Shaping an antibody Fv against a PhoU domain-containing protein

An arginine sits at the heart of this helical site on a PhoU domain-containing protein, within reach of both chains of the starting Fv. Nothing here has been assayed, so every structure and every effect on binding is a model's prediction.

Target: MDNELREHRANALLENPLFQEAFDVLKEDLMNRWSNSGSADLQARESIWLAMRLLDRIHGHLTSIIETGHMNKILDEQHPLI

Starting Fv: VH: QVQLVQSGAEVKKPGSSVKVSCKASGYTFSLYYINWVRQAPGQGLEWMGWIYPSIDFSYYNPKFKGRVTITADKSTSTAYMELSSLRSEDTAVYYCARSFDVGYMHYWGQGTTVTVSS VL: DIVMTQSPDSLAVSLGERATINCRSSQSLYVSLLGNELEWYQQKPGQPPKLLIYKASTRFSGVPDRFSGSGSGTDFTLTISSLQAEDVAVYYCFHDRSGPLTFGGGTKVEIK

Backbone model:
Amino acid sequence: MDNELREHRANALLENPLFQEAFDVLKEDLMNRWSNSGSADLQARESIWLAMRLLDRIHGHLTSIIETGHMNKILDEQHPLI
Amino acid sequence: QVQLVQSGAEVKKPGSSVKVSCKASGYTFSLYYINWVRQAPGQGLEWMGWIYPSIDFSYYNPKFKGRVTITADKSTSTAYMELSSLRSEDTAVYYCARSFDVGYMHYWGQGTTVTVSS
Amino acid sequence: DIVMTQSPDSLAVSLGERATINCRSSQSLYVSLLGNELEWYQQKPGQPPKLLIYKASTRFSGVPDRFSGSGSGTDFTLTISSLQAEDVAVYYCFHDRSGPLTFGGGTKVEIK
Repeated sequence: MDNELREHRANALLENPLFQEAFDVLKEDLMNRWSNSGSADLQARESIWLAMRLLDRIHGHLTSIIETGHMNKILDEQHPLI
Repeated sequence: QVQLVQSGAEVKKPGSSVKVSCKASGYTFSLYYINWVRQAPGQGLEWMGWIYPSIDFSYYNPKFKGRVTITADKSTSTAYMELSSLRSEDTAVYYCARSFDVGYMHYWGQGTTVTVSS
Repeated sequence: DIVMTQSPDSLAVSLGERATINCRSSQSLYVSLLGNELEWYQQKPGQPPKLLIYKASTRFSGVPDRFSGSGSGTDFTLTISSLQAEDVAVYYCFHDRSGPLTFGGGTKVEIK
């Protein structure tokens, strides 16, 4: 039950239009700034890359909750039958 | 369930181009990276690049810069990899793989064999 | 580019015994706040690769407990604590630290 509720809430967040918009706006801004940065500014480029990775970590955590729920569901459906 | 289904095998002549498709299903296509990875016969894995479809942003391995183009069509949930100016060394199996981070490729397509021969 | 060097190139291990695979990177894979950006993939003959381990030591969902990852910085290890017949495969390390993402050369694991 707790895993099922966690999966439901994770899906609700990822499917939320404002959540998607927040990620898209931030990701696009970061990627554009990364594209437009000069090769001589390695520290700024590394900081932008880190920010993109931290943003992805939030998304990745929600995805991992869903993926763990899917694996548990598959395993339950594949119980040994006598 | 998450699935990535790739287009069929291709036989190409040197100097031509190939475009491999990767049809995604079972998830919200635009929210995840699609990577392209190839493997020449008897060789290891080689990362080619990724696309983040939500904002249509691609990043390429410099080894392939100028020859590879990675695109996505959100309306059909399909990613594409086009490799131009083909050489015999480009003979390989080409995989697409979904990730939620720039790595972390947890779902893979079945692979597409591209053979470049005269 | 970060170069990933695996050893050994091939490894023969008896069923039920421990298999140890090493991976070394030319630069540290550690990122403050993120940890070690190192992954392990398994590829069985005729199949696409399969994610086993990410962040150097975290098993992906559904991966058996006999697979474990360890190490930090530039030196990493994949351990199969008790080799099973289905573990015959090529194992690749992979980094997503920065720049172009690269795989190690692979380690073929066979039954002795």

H: and L: mark the binder's heavy and light chains, each numbered sequentially. Unprefixed residues, such as that arginine, R53, are the target's. Each round mutates the running best, initially the starting Fv, and is compared with it.

Round 1 pairs H:Y33S with L:E37R, which lowers predicted binding sharply. H:Y33 in CDR-H1 hydrogen-bonds to K27 and D56 and rests on M31, while L:E37 in CDR-L1 forms salt bridges with R53 and R57. The mutant cannot be placed reliably, but serine presumably lacks the reach, and a new arginine would face positive charges. Neither mutation is kept.

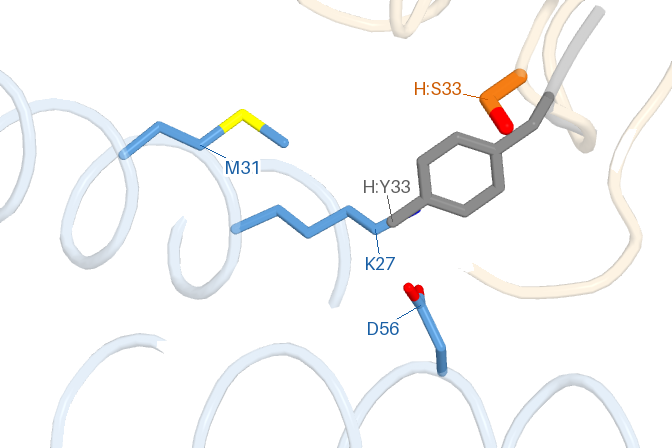
H:Y33S near K27, M31 and D56, with the old side chain gray, the new one orange and target residues blue. Dashes in these pictures mark polar contacts in a single prediction; the text goes by what most predictions agree on, which may be fewer bonds.

In round 2, the binder is changed by H:Y32Q and H:Y33N. What follows is a predicted loss of binding. The glutamine keeps the hydrogen bond to T63 and contact with H59, but no longer packs against T63. The asparagine holds D56 and lets go of K27 and M31. Polar groups alone seem a poor substitute for these rings, and both tyrosines stay.

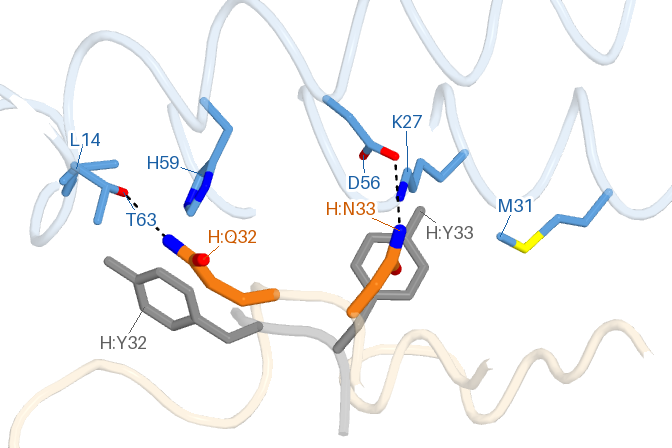
H:Y32Q and H:Y33N with K27, M31, D56, H59 and T63.

Following H:Y52F and L:L34A in round 3, modelled binding is reduced. H:Y52 in CDR-H2 lies against K27 and M31, and L:L34 in CDR-L1 nestles among L50, R53, L54 and R57. Alanine would probably leave that patch underfilled, but with no dependable pose the cause is uncertain. The pair is dropped.

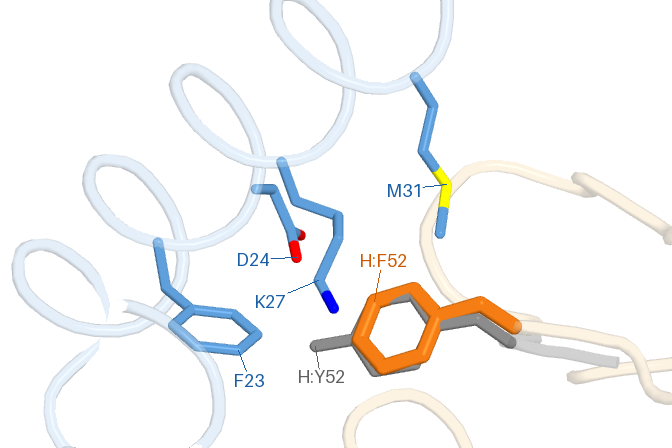
H:Y52F beside F23, D24, K27 and M31.

In round 4, L:E37D with L:R97Y lowers predicted binding. The shorter acid reaches R53 but not R57. In CDR-L3, L:R97 has a salt bridge to E46 and a backbone hydrogen bond to W49, whereas tyrosine merely grazes R53. Lost charge pairing is a likely cost, and the running best stands.

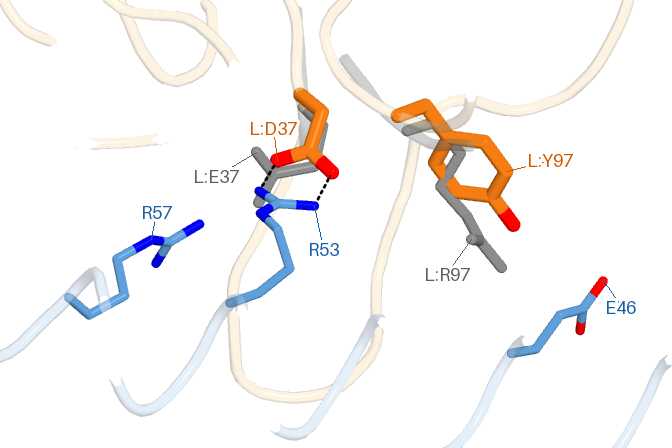
L:R97Y and L:E37D with E46, R53 and R57.

Round 5 brings H:I55Y and L:S61G, and the computed result is weaker binding. H:I55 in CDR-H2 fits against D24, K27, E28 and M31. Tyrosine adds a hydrogen bond to E28 but leaves D24 and K27, perhaps a poor trade. L:S61 in CDR-L2 only skims E67, T68 and M71, and glycine loses the touch on E67. Neither is retained.

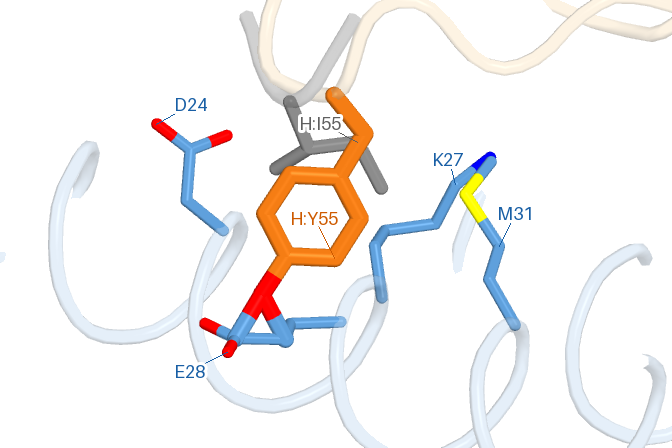
H:I55Y among D24, K27, E28 and M31.

Following L:V31I and L:G99P in round 6, predicted binding is enhanced. In CDR-L1, the valine just brushes L50, and isoleucine extends that light contact to E46, W49 and R53. In CDR-L3, glycine has no lasting contact, while proline packs against W34 and W49. Its ring plausibly suits those flat aromatic faces and may stiffen the loop, though the mutations' shares cannot be separated. Both enter the running best.

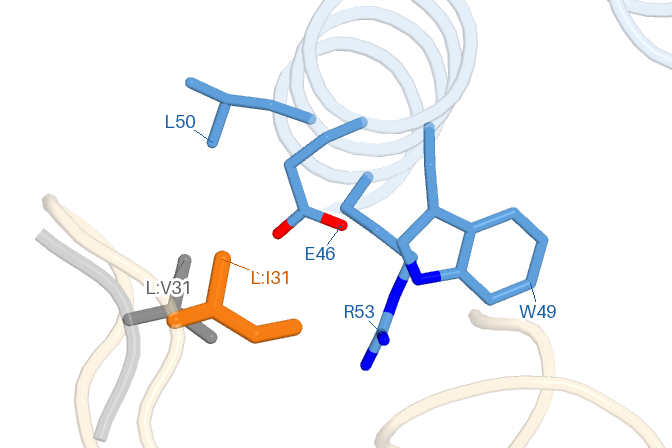
L:V31I near E46, W49, L50 and R53.

In round 7, H:D101Y with H:H106W, both in CDR-H3, lowers modelled binding. H:D101 sits uncomfortably near the like-charged D56 but forms salt bridges with R53 and R57. Tyrosine replaces these with packing on D56 and R57. The tryptophan settles against E67 and M71, where histidine only brushed T63 and E67. Added bulk apparently fails to repay the lost charge pairs, so both are discarded.

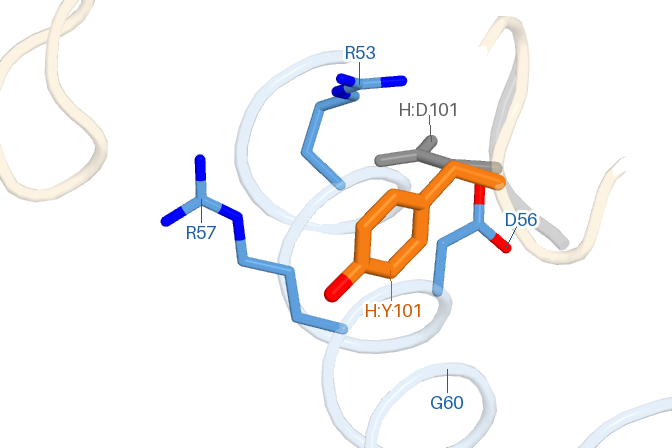
H:D101Y with R53, D56, R57 and G60.

For round 8, the binder is changed by H:D101L and L:R97E. What follows is a large predicted impairment. Leucine touches D56 and R57 without pairing with either arginine, and H:Y104 loses its hydrogen bond to R57. The glutamate keeps the backbone bond to W49 but cannot form the salt bridge to E46. Removing charge pairs from both chains probably explains the drop, and neither change survives.

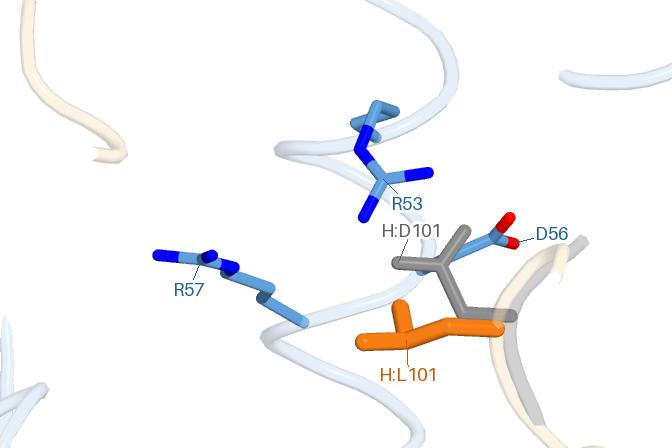
H:D101L with R53, D56 and R57.

Following H:L31R and H:Y52F in round 9, computed binding is enhanced. The CDR-H1 leucine rests on L14 and Q20. Arginine keeps Q20, adds a salt bridge to D24 and makes a backbone hydrogen bond to H59. The phenylalanine keeps K27 and picks up F23, and H:T28 gains a hydrogen bond to E15. Both mutations look chemically well matched, and both join the running best. H:Y52F is evidently tolerable here, which casts suspicion on L:L34A in round 3.

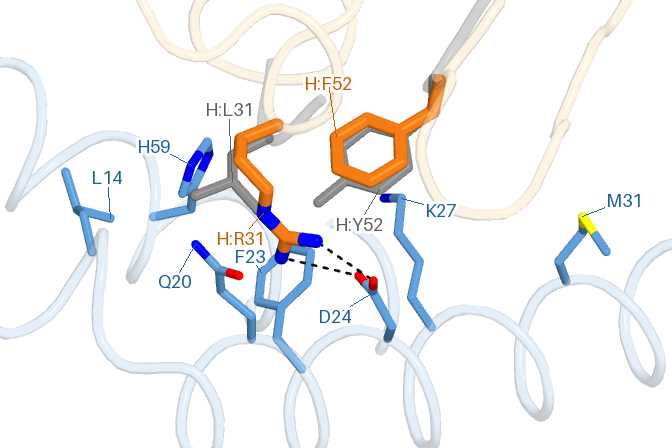
H:L31R and H:Y52F with L14, Q20, F23, D24, K27 and H59.

In round 10, H:T28Y with L:R97L lowers predicted binding steeply. The CDR-H1 tyrosine preserves the hydrogen bond to E15 and adds packing there. Leucine retains the backbone bond to W49 but forfeits the salt bridge to E46. Every L:R97 replacement so far loses that bridge, making it the likelier culprit. Both are set aside.

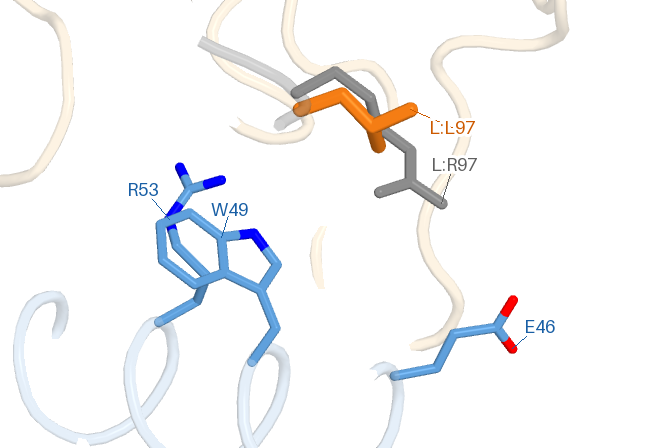
L:R97L beside E46, W49 and R53.

Round 11 introduces H:Y32W and H:Y59N, and the expected effect is weaker binding. Tryptophan still covers H59 and T63 but lacks the hydrogen bond to T63. In CDR-H2, H:Y59 leans on W34, which asparagine hardly reaches. Either loss could matter, and the tyrosines remain.

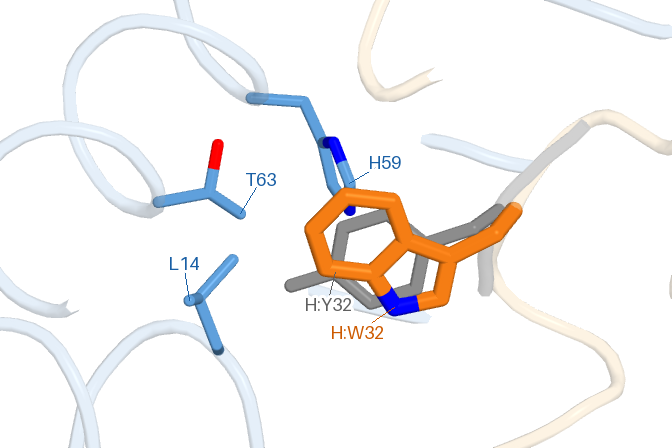
H:Y32W with L14, H59 and T63.

Following the reversions H:F52Y and L:P99G in round 12, predicted binding is reduced. Tyrosine keeps K27 but exchanges F23 for M31, and glycine gives up W34 and W49. Several heavy-chain residues gain contact with M31, apparently without compensating. This supports phenylalanine and proline as a pair, and both stay.

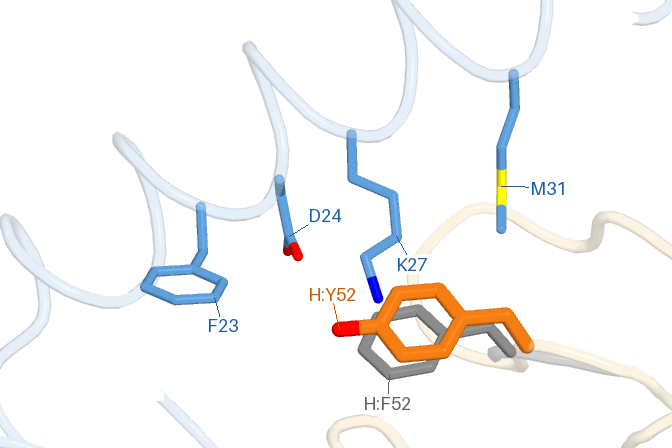
H:F52Y with F23, D24, K27 and M31.

In round 13, H:D101F with L:P99L lowers computed binding. The aspartate, which now pairs with R57, gives way to a ring lying against R53 and D56. Leucine keeps W49 but misses W34. As with tyrosine and leucine at H:101, packing seems not to replace the charge, though another mutation always accompanies the swap. Neither is adopted.

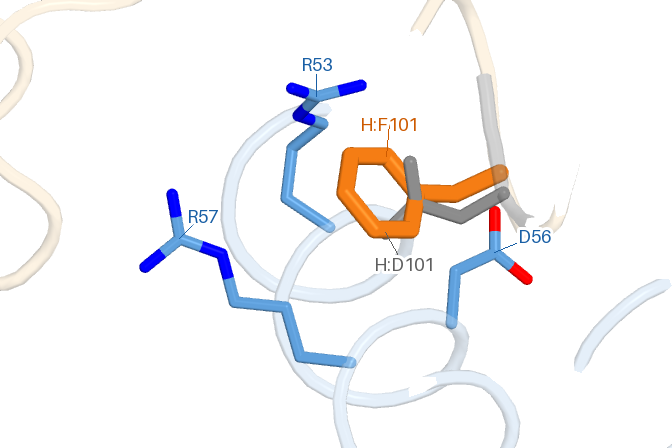
H:D101F with R53, D56 and R57.

In round 14, the binder is changed by H:S54N and H:F100K. What follows is a fall in predicted binding. The CDR-H2 asparagine hydrogen-bonds to D24, as serine does. In CDR-H3, lysine keeps G60 and trades packing on T63 for a salt bridge to E67. Meanwhile H:R31 loses its bonds to D24 and H59, and H:T28 its bond to E15. The new bridge may not be worth that disruption, and the running best is unchanged.

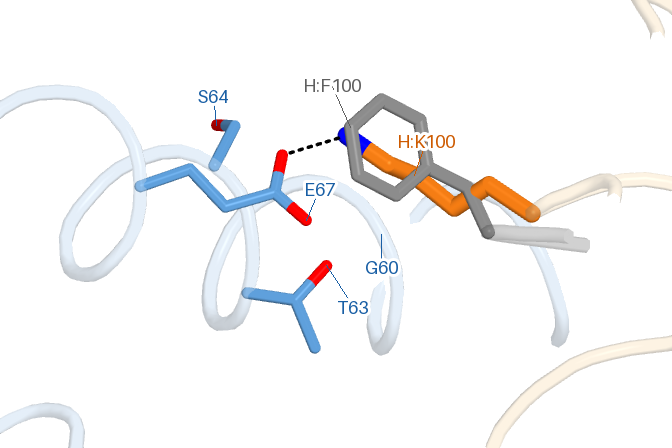
H:F100K near G60, T63, S64 and E67.

Following L:E37D and L:P99I in round 15, modelled binding is reduced. Aspartate keeps the salt bridges to R53 and R57 this time but stops packing on R53. Isoleucine touches W34 and W49, as proline does, although H:W50 loses W49 and H:F57 loses W34. These shifts explain the result only loosely, and both mutations are dropped.

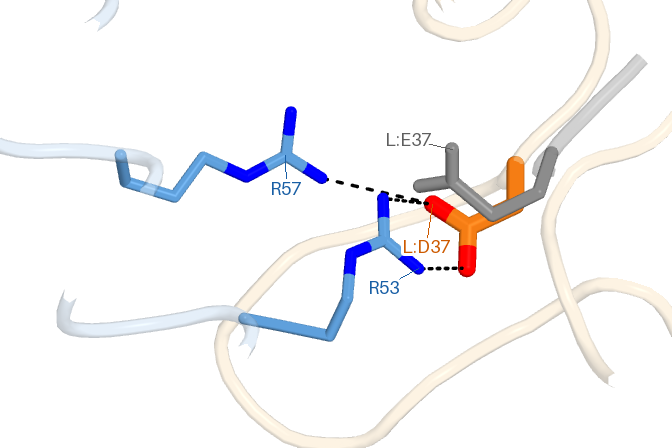
L:E37D with R53 and R57.

The best design overall is the one from round 9, carrying H:L31R, H:Y52F, L:V31I and L:G99P. It is predicted to bind far better than the starting Fv, with moderate confidence in the modelled interface.

Final Fv: VH: QVQLVQSGAEVKKPGSSVKVSCKASGYTFSRYYINWVRQAPGQGLEWMGWIFPSIDFSYYNPKFKGRVTITADKSTSTAYMELSSLRSEDTAVYYCARSFDVGYMHYWGQGTTVTVSS VL: DIVMTQSPDSLAVSLGERATINCRSSQSLYISLLGNELEWYQQKPGQPPKLLIYKASTRFSGVPDRFSGSGSGTDFTLTISSLQAEDVAVYYCFHDRSPPLTFGGGTKVEIK

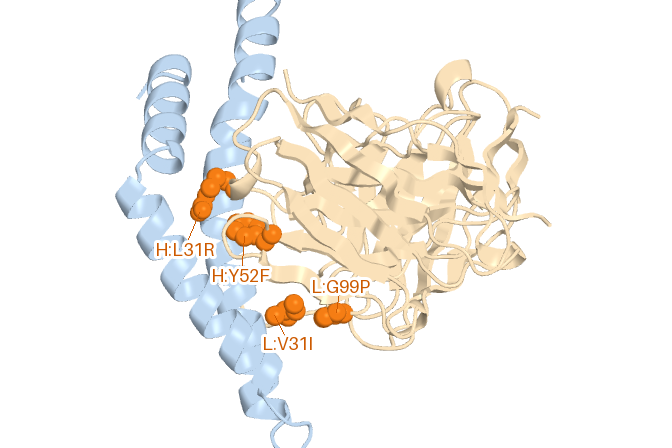
The final complex, with the target pale blue, the binder pale orange and side chains that differ from the start as orange spheres.

Because mutations always come in pairs, preferences at single positions remain inferences. The predictions favor matched charges: glutamate at L:37 and aspartate at H:101 facing the R53 and R57 patch, and arginines at L:97 for E46 and H:31 for D24. L:D96 and H:R98 also form salt bridges, to R53 and E67, but are never varied.

Around those charges, the predictions favor close-fitting rings and aliphatic side chains: proline at L:99 against W34 and W49, tyrosine at H:59 on W34, phenylalanines at H:52 by F23 and H:100 over G60 and T63, isoleucine at H:55 along K27 and E28, and leucine at L:34 by L50 and L54. Tyrosines at H:32 and H:33 supply packing and hydrogen bonds together. The things to avoid appear to be trading salt bridges for hydrophobic bulk, reversing those charges, shrinking the contact tyrosines, and adding a new contact at the expense of established ones.